# A minibinder against an FCD domain-containing protein

The target is an FCD domain-containing protein from Actinoplanes, and the sequence shown may be just one domain of it.

Target sequence: MLGMPERLMQVDEVTDVLEVREALERTAAARVTALRRDPGVIAAELREPLDRQAAAMAAGDMATFMVAGVDFHFHVVALSGNPIAERLFGPLRDHQLRLARLVLTVADLEPADSFAEHLELGDRLREHDFAGYSRVLDRHLARHQGLL

Starting minibinder: SSERRREVYREILALIERMQREPGIDPESLRELARLVRELRRLYPGRKALQSILKEIEEIIENPDEDGYRFLLRVVEYIIRAYEARERRRERR

Modelled complex:
Amino acid sequence: MLGMPERLMQVDEVTDVLEVREALERTAAARVTALRRDPGVIAAELREPLDRQAAAMAAGDMATFMVAGVDFHFHVVALSGNPIAERLFGPLRDHQLRLARLVLTVADLEPADSFAEHLELGDRLREHDFAGYSRVLDRHLARHQGLL
Amino acid sequence: SSERRREVYREILALIERMQREPGIDPESLRELARLVRELRRLYPGRKALQSILKEIEEIIENPDEDGYRFLLRVVEYIIRAYEARERRRERR
């Protein structure tokens, strides 16, 4: 029998997911940059989701690409080294995946643009450039808002 | 109600500002923050993602870890300011 049916997200639900994710991720990135985490550690943490995105993009597998993209943001949160940060991201994951699926059904997403933004976010973290990270994150989240 | 939501936002932000200035964890301030978060949850029925996060925040407040406590306060502050701004935009329409 079918599992729970996928439902359309209401505009408020989309906005809630994006705003809560932004709050959490921005706060986590601020901690990462303030702690001046080793750039090599940052690169190593982000490698797995970025490799999955690159492989998925090469294969034309947009579903896998979007899941890996959500996981990229979780890896940023994990870099903060704060169990509270990771705990807060958990309840959001299913909601983020539903949002990602909605984007796939209603928009012609350009995966290369999204991937480039993730690379930029990683660069800003390795540079300990919180202001730069914030600007890229604002652009990244606004793009998703604008697609809906 | 819209008026009650604005009151809760103001109370949470004021409380967080005081808590951030203090060197330690004040149990009374935590209890008040938990109460305000619970009230905010009641003011947003049906908002599943928001409900999930506010519920988790409430549980964390009730079992605070000193390092994660400051992180949590910043997350809550950011959420509340975003929602306050969104509420003001709706009222101007």

All structures and binding effects here are computed rather than measured, so they could be mistaken.

## The binder near the target's Ile84

The first mutant, D67W, replaces a binder loop residue, Asp67, that only grazes the target's Arg31 and Asn82. The substitution is predicted to be neutral, and the starting design remains the running best. Trp67 just brushes the target's Asn82 and Ile84, so the large ring probably buries too little surface to matter.

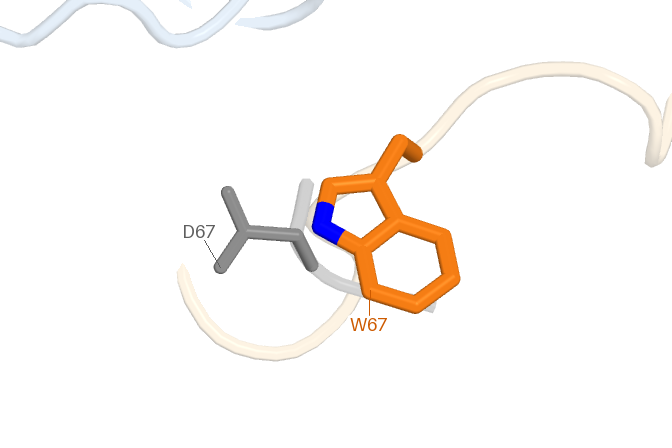
D67W, with the old binder overlaid on the new pose, the old side chain gray and the new one orange; target residues are blue in these close-ups, but none is near enough to appear here. Throughout, dashed lines are the polar contacts of just the one model drawn; the description keeps to bonds found in a majority of the models.

L72Q alters the binder's fourth helix, where Leu72 rests against the target's Ile84. This mutant scores far below the running best. The complex cannot be modelled with confidence, so there are no new contacts to interpret. A plausible inference is that a polar amide is a poor replacement for leucine against a hydrocarbon side chain.

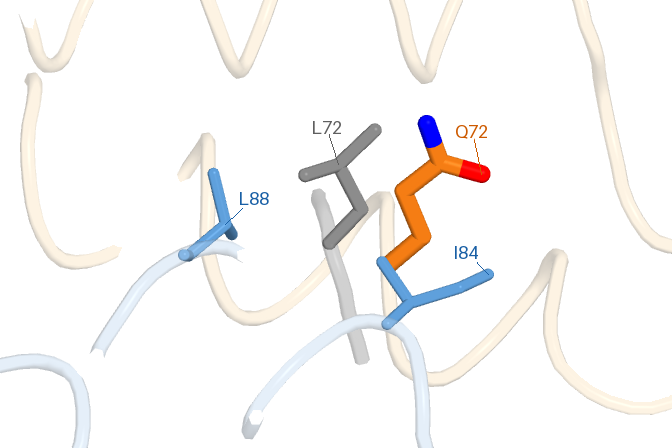
L72Q, with the target's Ile84 and Leu88.

## The loop facing the target's Asp12 and Asp16

The binder's Arg47 lies against the target's Asp12 and forms salt bridges with Asp12 and Asp16. Substituting glutamine, R47Q, is predicted to be deleterious. Gln47 touches Asp16, but a neutral amide cannot form salt bridges, and their loss is the likely cost.

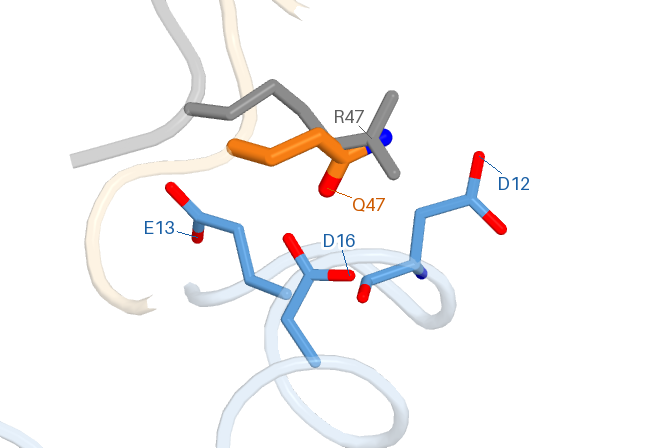
R47Q, with the target's Asp12, Glu13 and Asp16.

R47K puts lysine in place of the same arginine, the partner of both target aspartates. It scores below the running best. Lys47 keeps the salt bridges, but leans on Asp16 instead of Asp12, and the binder's Arg90 loses its own bridge to Asp12. Charge alone thus seems insufficient: arginine's longer reach and flat guanidinium group may fit these carboxylates better.

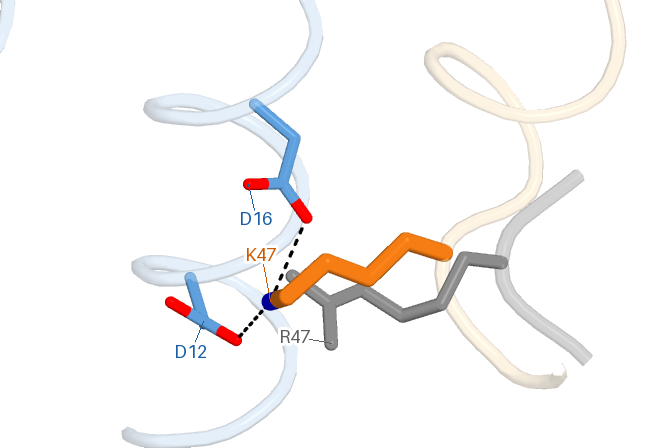
R47K, with the target's Asp12 and Asp16.

## The hydrophobic centre and its charged borders

In the binder's third helix, Ile53 sits against the target's Val20 and Leu92. The substitution I53Y is predicted to be harmful. Tyr53 retains both partners and also reaches the target's Leu88, so lost contacts do not explain the result. The rigid ring and its hydroxyl may suit this nonpolar surface less well than isoleucine does.

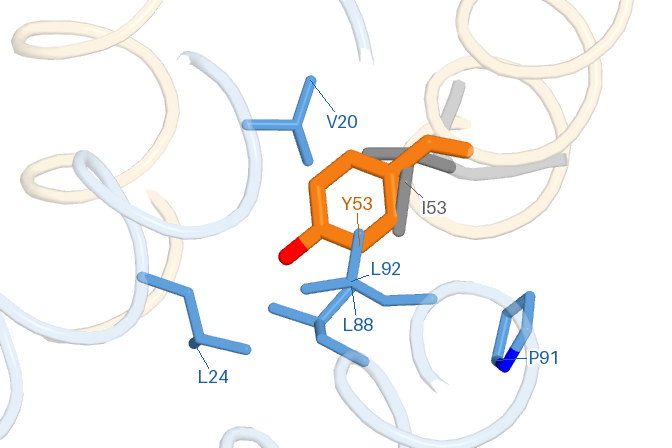
I53Y, with the target's Val20, Leu24, Leu88, Pro91 and Leu92.

R86S shortens a residue of the binder's fourth helix that touches the target's Thr15 and Glu19 and forms salt bridges with Asp16 and Glu19. The predicted effect is deleterious. Ser86 makes no lasting contact with the target, presumably because it has neither the length nor the charge to engage this acidic patch.

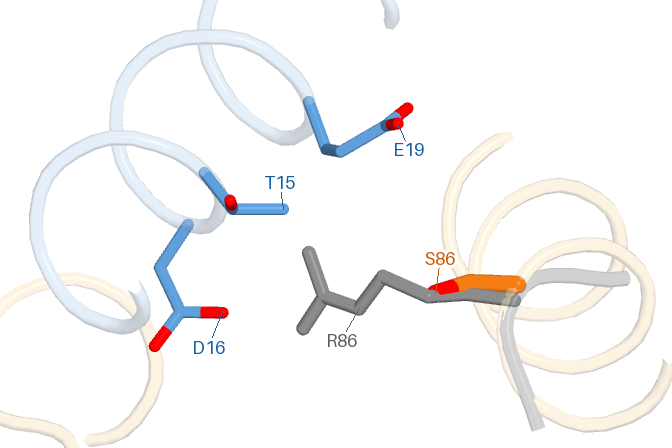
R86S, with the target's Thr15, Asp16 and Glu19.

E59R and I60Q come together in the binder's third helix. Glu59 forms a salt bridge with the target's Arg87, while Ile60 nestles against Ile84, Arg87 and Leu88. The double mutant scores level with the running best and is not carried forward. Arg59 brings a positive charge close to the target's Arg87, whereas Gln60 hydrogen-bonds to that arginine and still touches Ile84. The new bond may offset the repulsion, but the two effects cannot be separated.

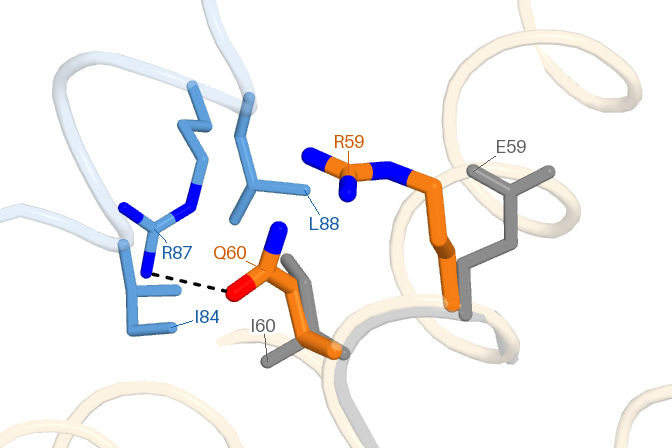
E59R and I60Q, with the target's Ile84, Arg87 and Leu88.

Near the end of the binder's fourth helix, Arg90 forms a salt bridge with the target's Asp12. R90H is predicted to be harmless, and the running best is unchanged. His90 has no persistent target partner, which suggests that the bridge contributes little. Solvent-exposed ion pairs often do, since water solvates both charges well.

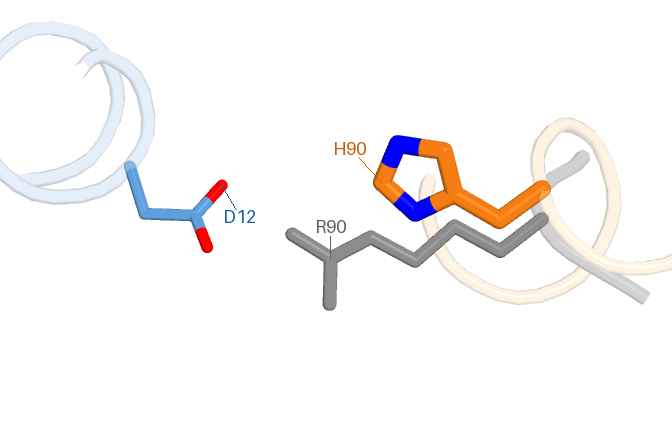
R90H, with the target's Asp12.

L72Y returns to the binder leucine that rests on the target's Ile84. This mutant scores below the running best. Tyr72 preserves the contact, and the binder's Ile79 and Ala82 gain contacts with the target's Val20 and Glu19, to no predicted advantage. Taken with the glutamine result, this suggests a position that prefers a purely aliphatic side chain of moderate size.

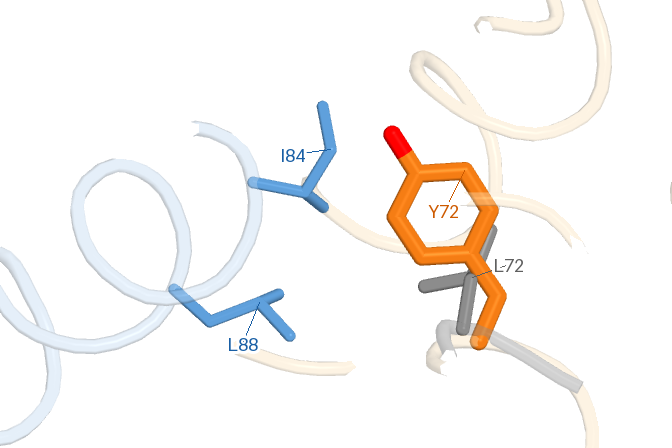
L72Y, with the target's Ile84 and Leu88.

The next mutant combines A49L and A82E. The binder's Ala49 touches the target's Val17 and His95, and its Ala82 lies just within reach of the target's Glu19. Together the substitutions are predicted to be deleterious. Leu49 spreads onto the target's Asp16, Val20, Pro91 and Leu92, while the binder's Ile53 shifts from Leu92 to Pro91. Glu82 places a negative charge near the target's Glu19 and Glu22. Crowding, repulsion or both could be responsible.

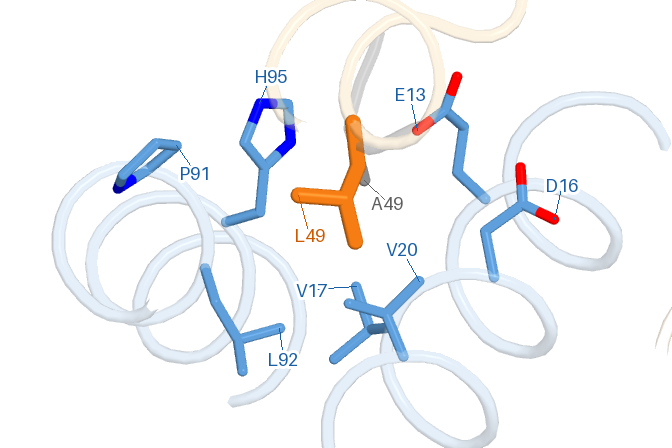
A49L, with the target's Glu13, Asp16, Val17, Val20, Pro91, Leu92 and His95.

## Along the target helix from Asp12 to Arg26

The binder's Tyr78, in the fourth helix, hydrogen-bonds to the target's Glu22 and Arg26 and lies against Ala23 and Arg26. Y78K is predicted to be beneficial, and this mutant becomes the running best. Lys78 keeps only the Ala23 contact, while the binder's Ile79 now meets the target's Val20. The contacts do not clearly explain the gain, since that Val20 contact also appears with L72Y. An added positive charge may complement this acidic helix, although Lys78 forms no salt bridge in the model.

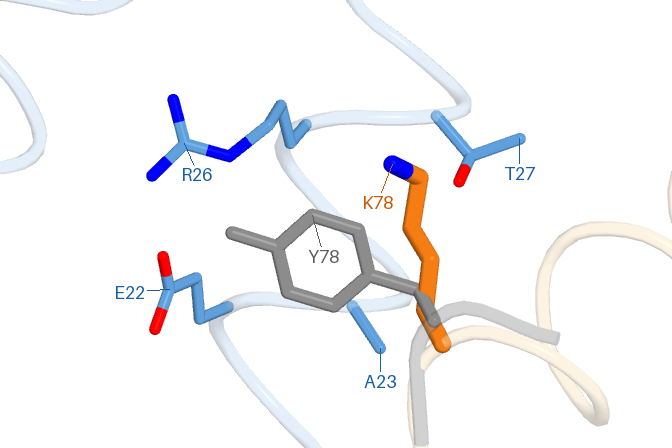
Y78K, with the target's Glu22, Ala23, Arg26 and Thr27.

L50H changes a leucine in the binder's third helix that leans on the target's Asp16. The mutant scores far below the running best. His50 makes no sustained target contact, and its neighbours rearrange: the binder's Ala49 loses its contact with the target's His95, and Ser52 loses a hydrogen bond to the same histidine. The polar imidazole may unsettle the way this end of the helix sits on the target.

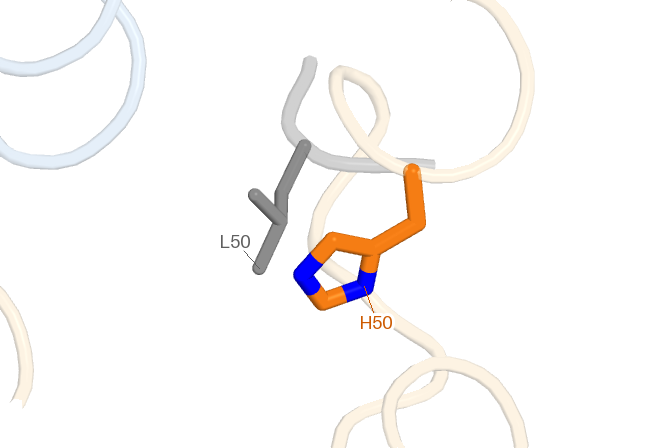
L50H, with the old binder overlaid on the new pose and no target residue near enough to be drawn.

D65E and Y83K are made together. The binder's Asp65 is a loop residue with no regular target contact, while Tyr83, in the fourth helix, touches and hydrogen-bonds to the target's Asp16. The pair is predicted to be helpful, and both substitutions join Y78K in the running best. Glu65 also stays clear of the target. Lys83 forms salt bridges with Asp16 and Glu19, as the binder's Arg86 gives up its bridge to Asp16. A cation between these carboxylates is a plausible source of the gain, but neither substitution is tested alone.

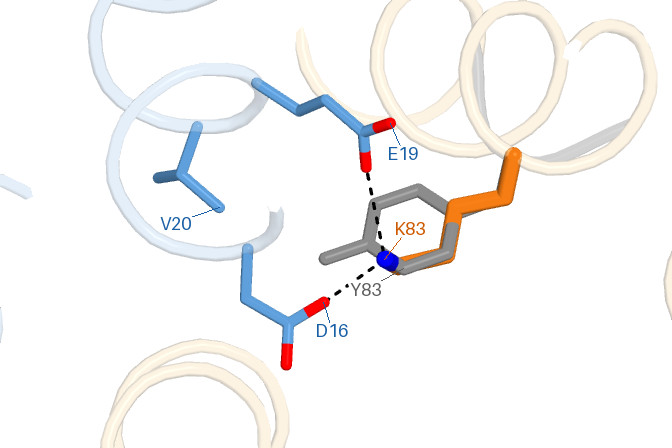
Y83K, with the target's Asp16, Glu19 and Val20.

## Around the target's Leu88 and the acidic patch

In the binder's third helix, Ile57 rests against the target's Leu88. I57Q is predicted to be strongly deleterious. Gln57 only skims Leu88, and the binder's Ser52 loses its hydrogen bond to the target's His95. As at position 72, glutamine probably cannot replace a hydrophobic contact, and it may also disturb the packing between the binder's own helices.

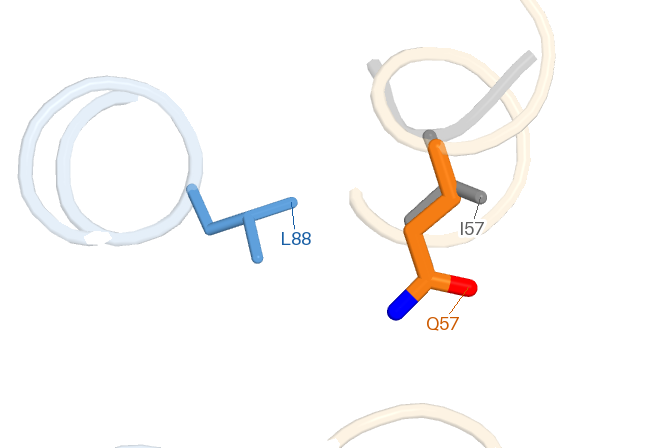
I57Q, with the target's Leu88.

R90Q revisits the binder arginine that pairs with the target's Asp12. The substitution is predicted to be neutral and is not kept. Gln90 forms no stable contact with the target, and the result agrees with the histidine mutant in suggesting that this salt bridge is dispensable. The hydrogen bond from the binder's Ser52 to the target's His95 disappears here too, so its loss alone is unlikely to explain the large drops with L50H and I57Q.

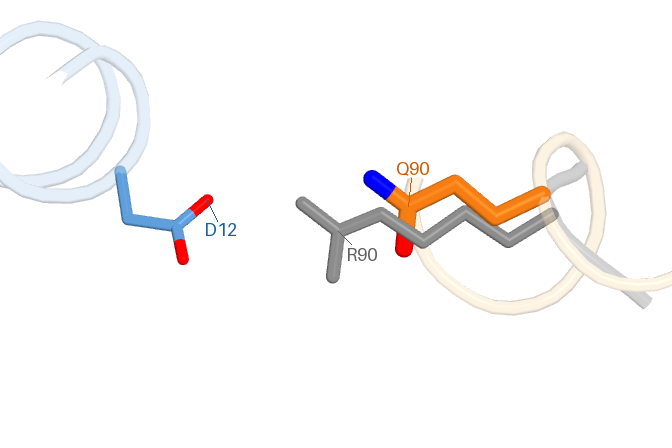
R90Q, with the target's Asp12.

L50F places phenylalanine where the binder's Leu50 leans on the target's Asp16. It scores about the same as the running best, which stays as it is. Phe50 preserves the Asp16 contact. Since this ring is tolerated and the smaller histidine is not, the position seems to depend more on hydrophobicity than on size.

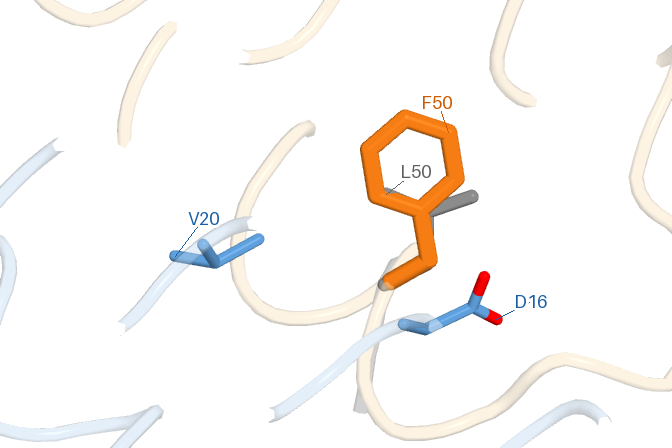
L50F, with the target's Asp16 and Val20.

## What the target wants from a binder

The best design overall carries D65E, Y78K and Y83K. It scores far above the starting design, and its interface is predicted with confidence.

Final sequence: SSERRREVYREILALIERMQREPGIDPESLRELARLVRELRRLYPGRKALQSILKEIEEIIENPEEDGYRFLLRVVEKIIRAKEARERRRERR

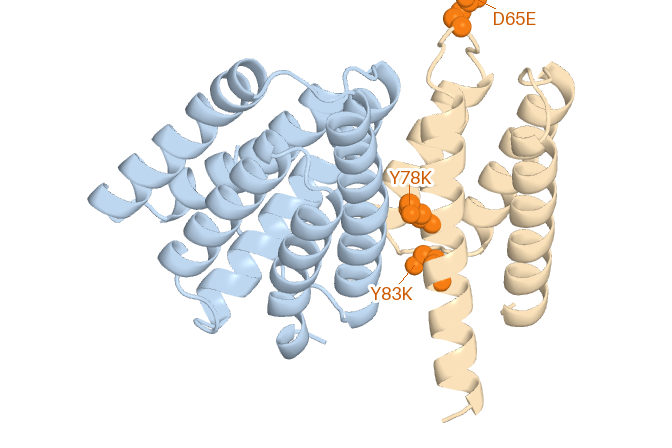
The whole final complex, with the target pale blue, the binder pale orange and the side chains that differ from the start as orange spheres.

The predictions favor a hydrophobic centre, with the binder's Ile53, Ile57 and Leu72 covering the target's Val20, Ile84, Leu88 and Leu92. Binder position 50 also prefers a nonpolar side chain, either leucine or phenylalanine. The binder's Phe71 and Val75 extend the modelled interface over the target's Leu24 and Thr27, though neither is tested.

Along the target's acidic stretch of Asp12, Asp16 and Glu19, the predictions favor long, positively charged side chains: arginine at binder positions 47 and 86, and probably lysine at 83. Lysine is also preferred to tyrosine at nearby position 78. Binder positions 67 and 90 tolerate the substitutions tried.

The changes predicted to be most harmful put polar residues at binder positions 50, 57 and 72. Tyrosine at 53 or 72 is also disfavored, as is pairing a bulkier residue at 49 with an acidic one at 82. Additional contacts alone do not make a design score higher against this target.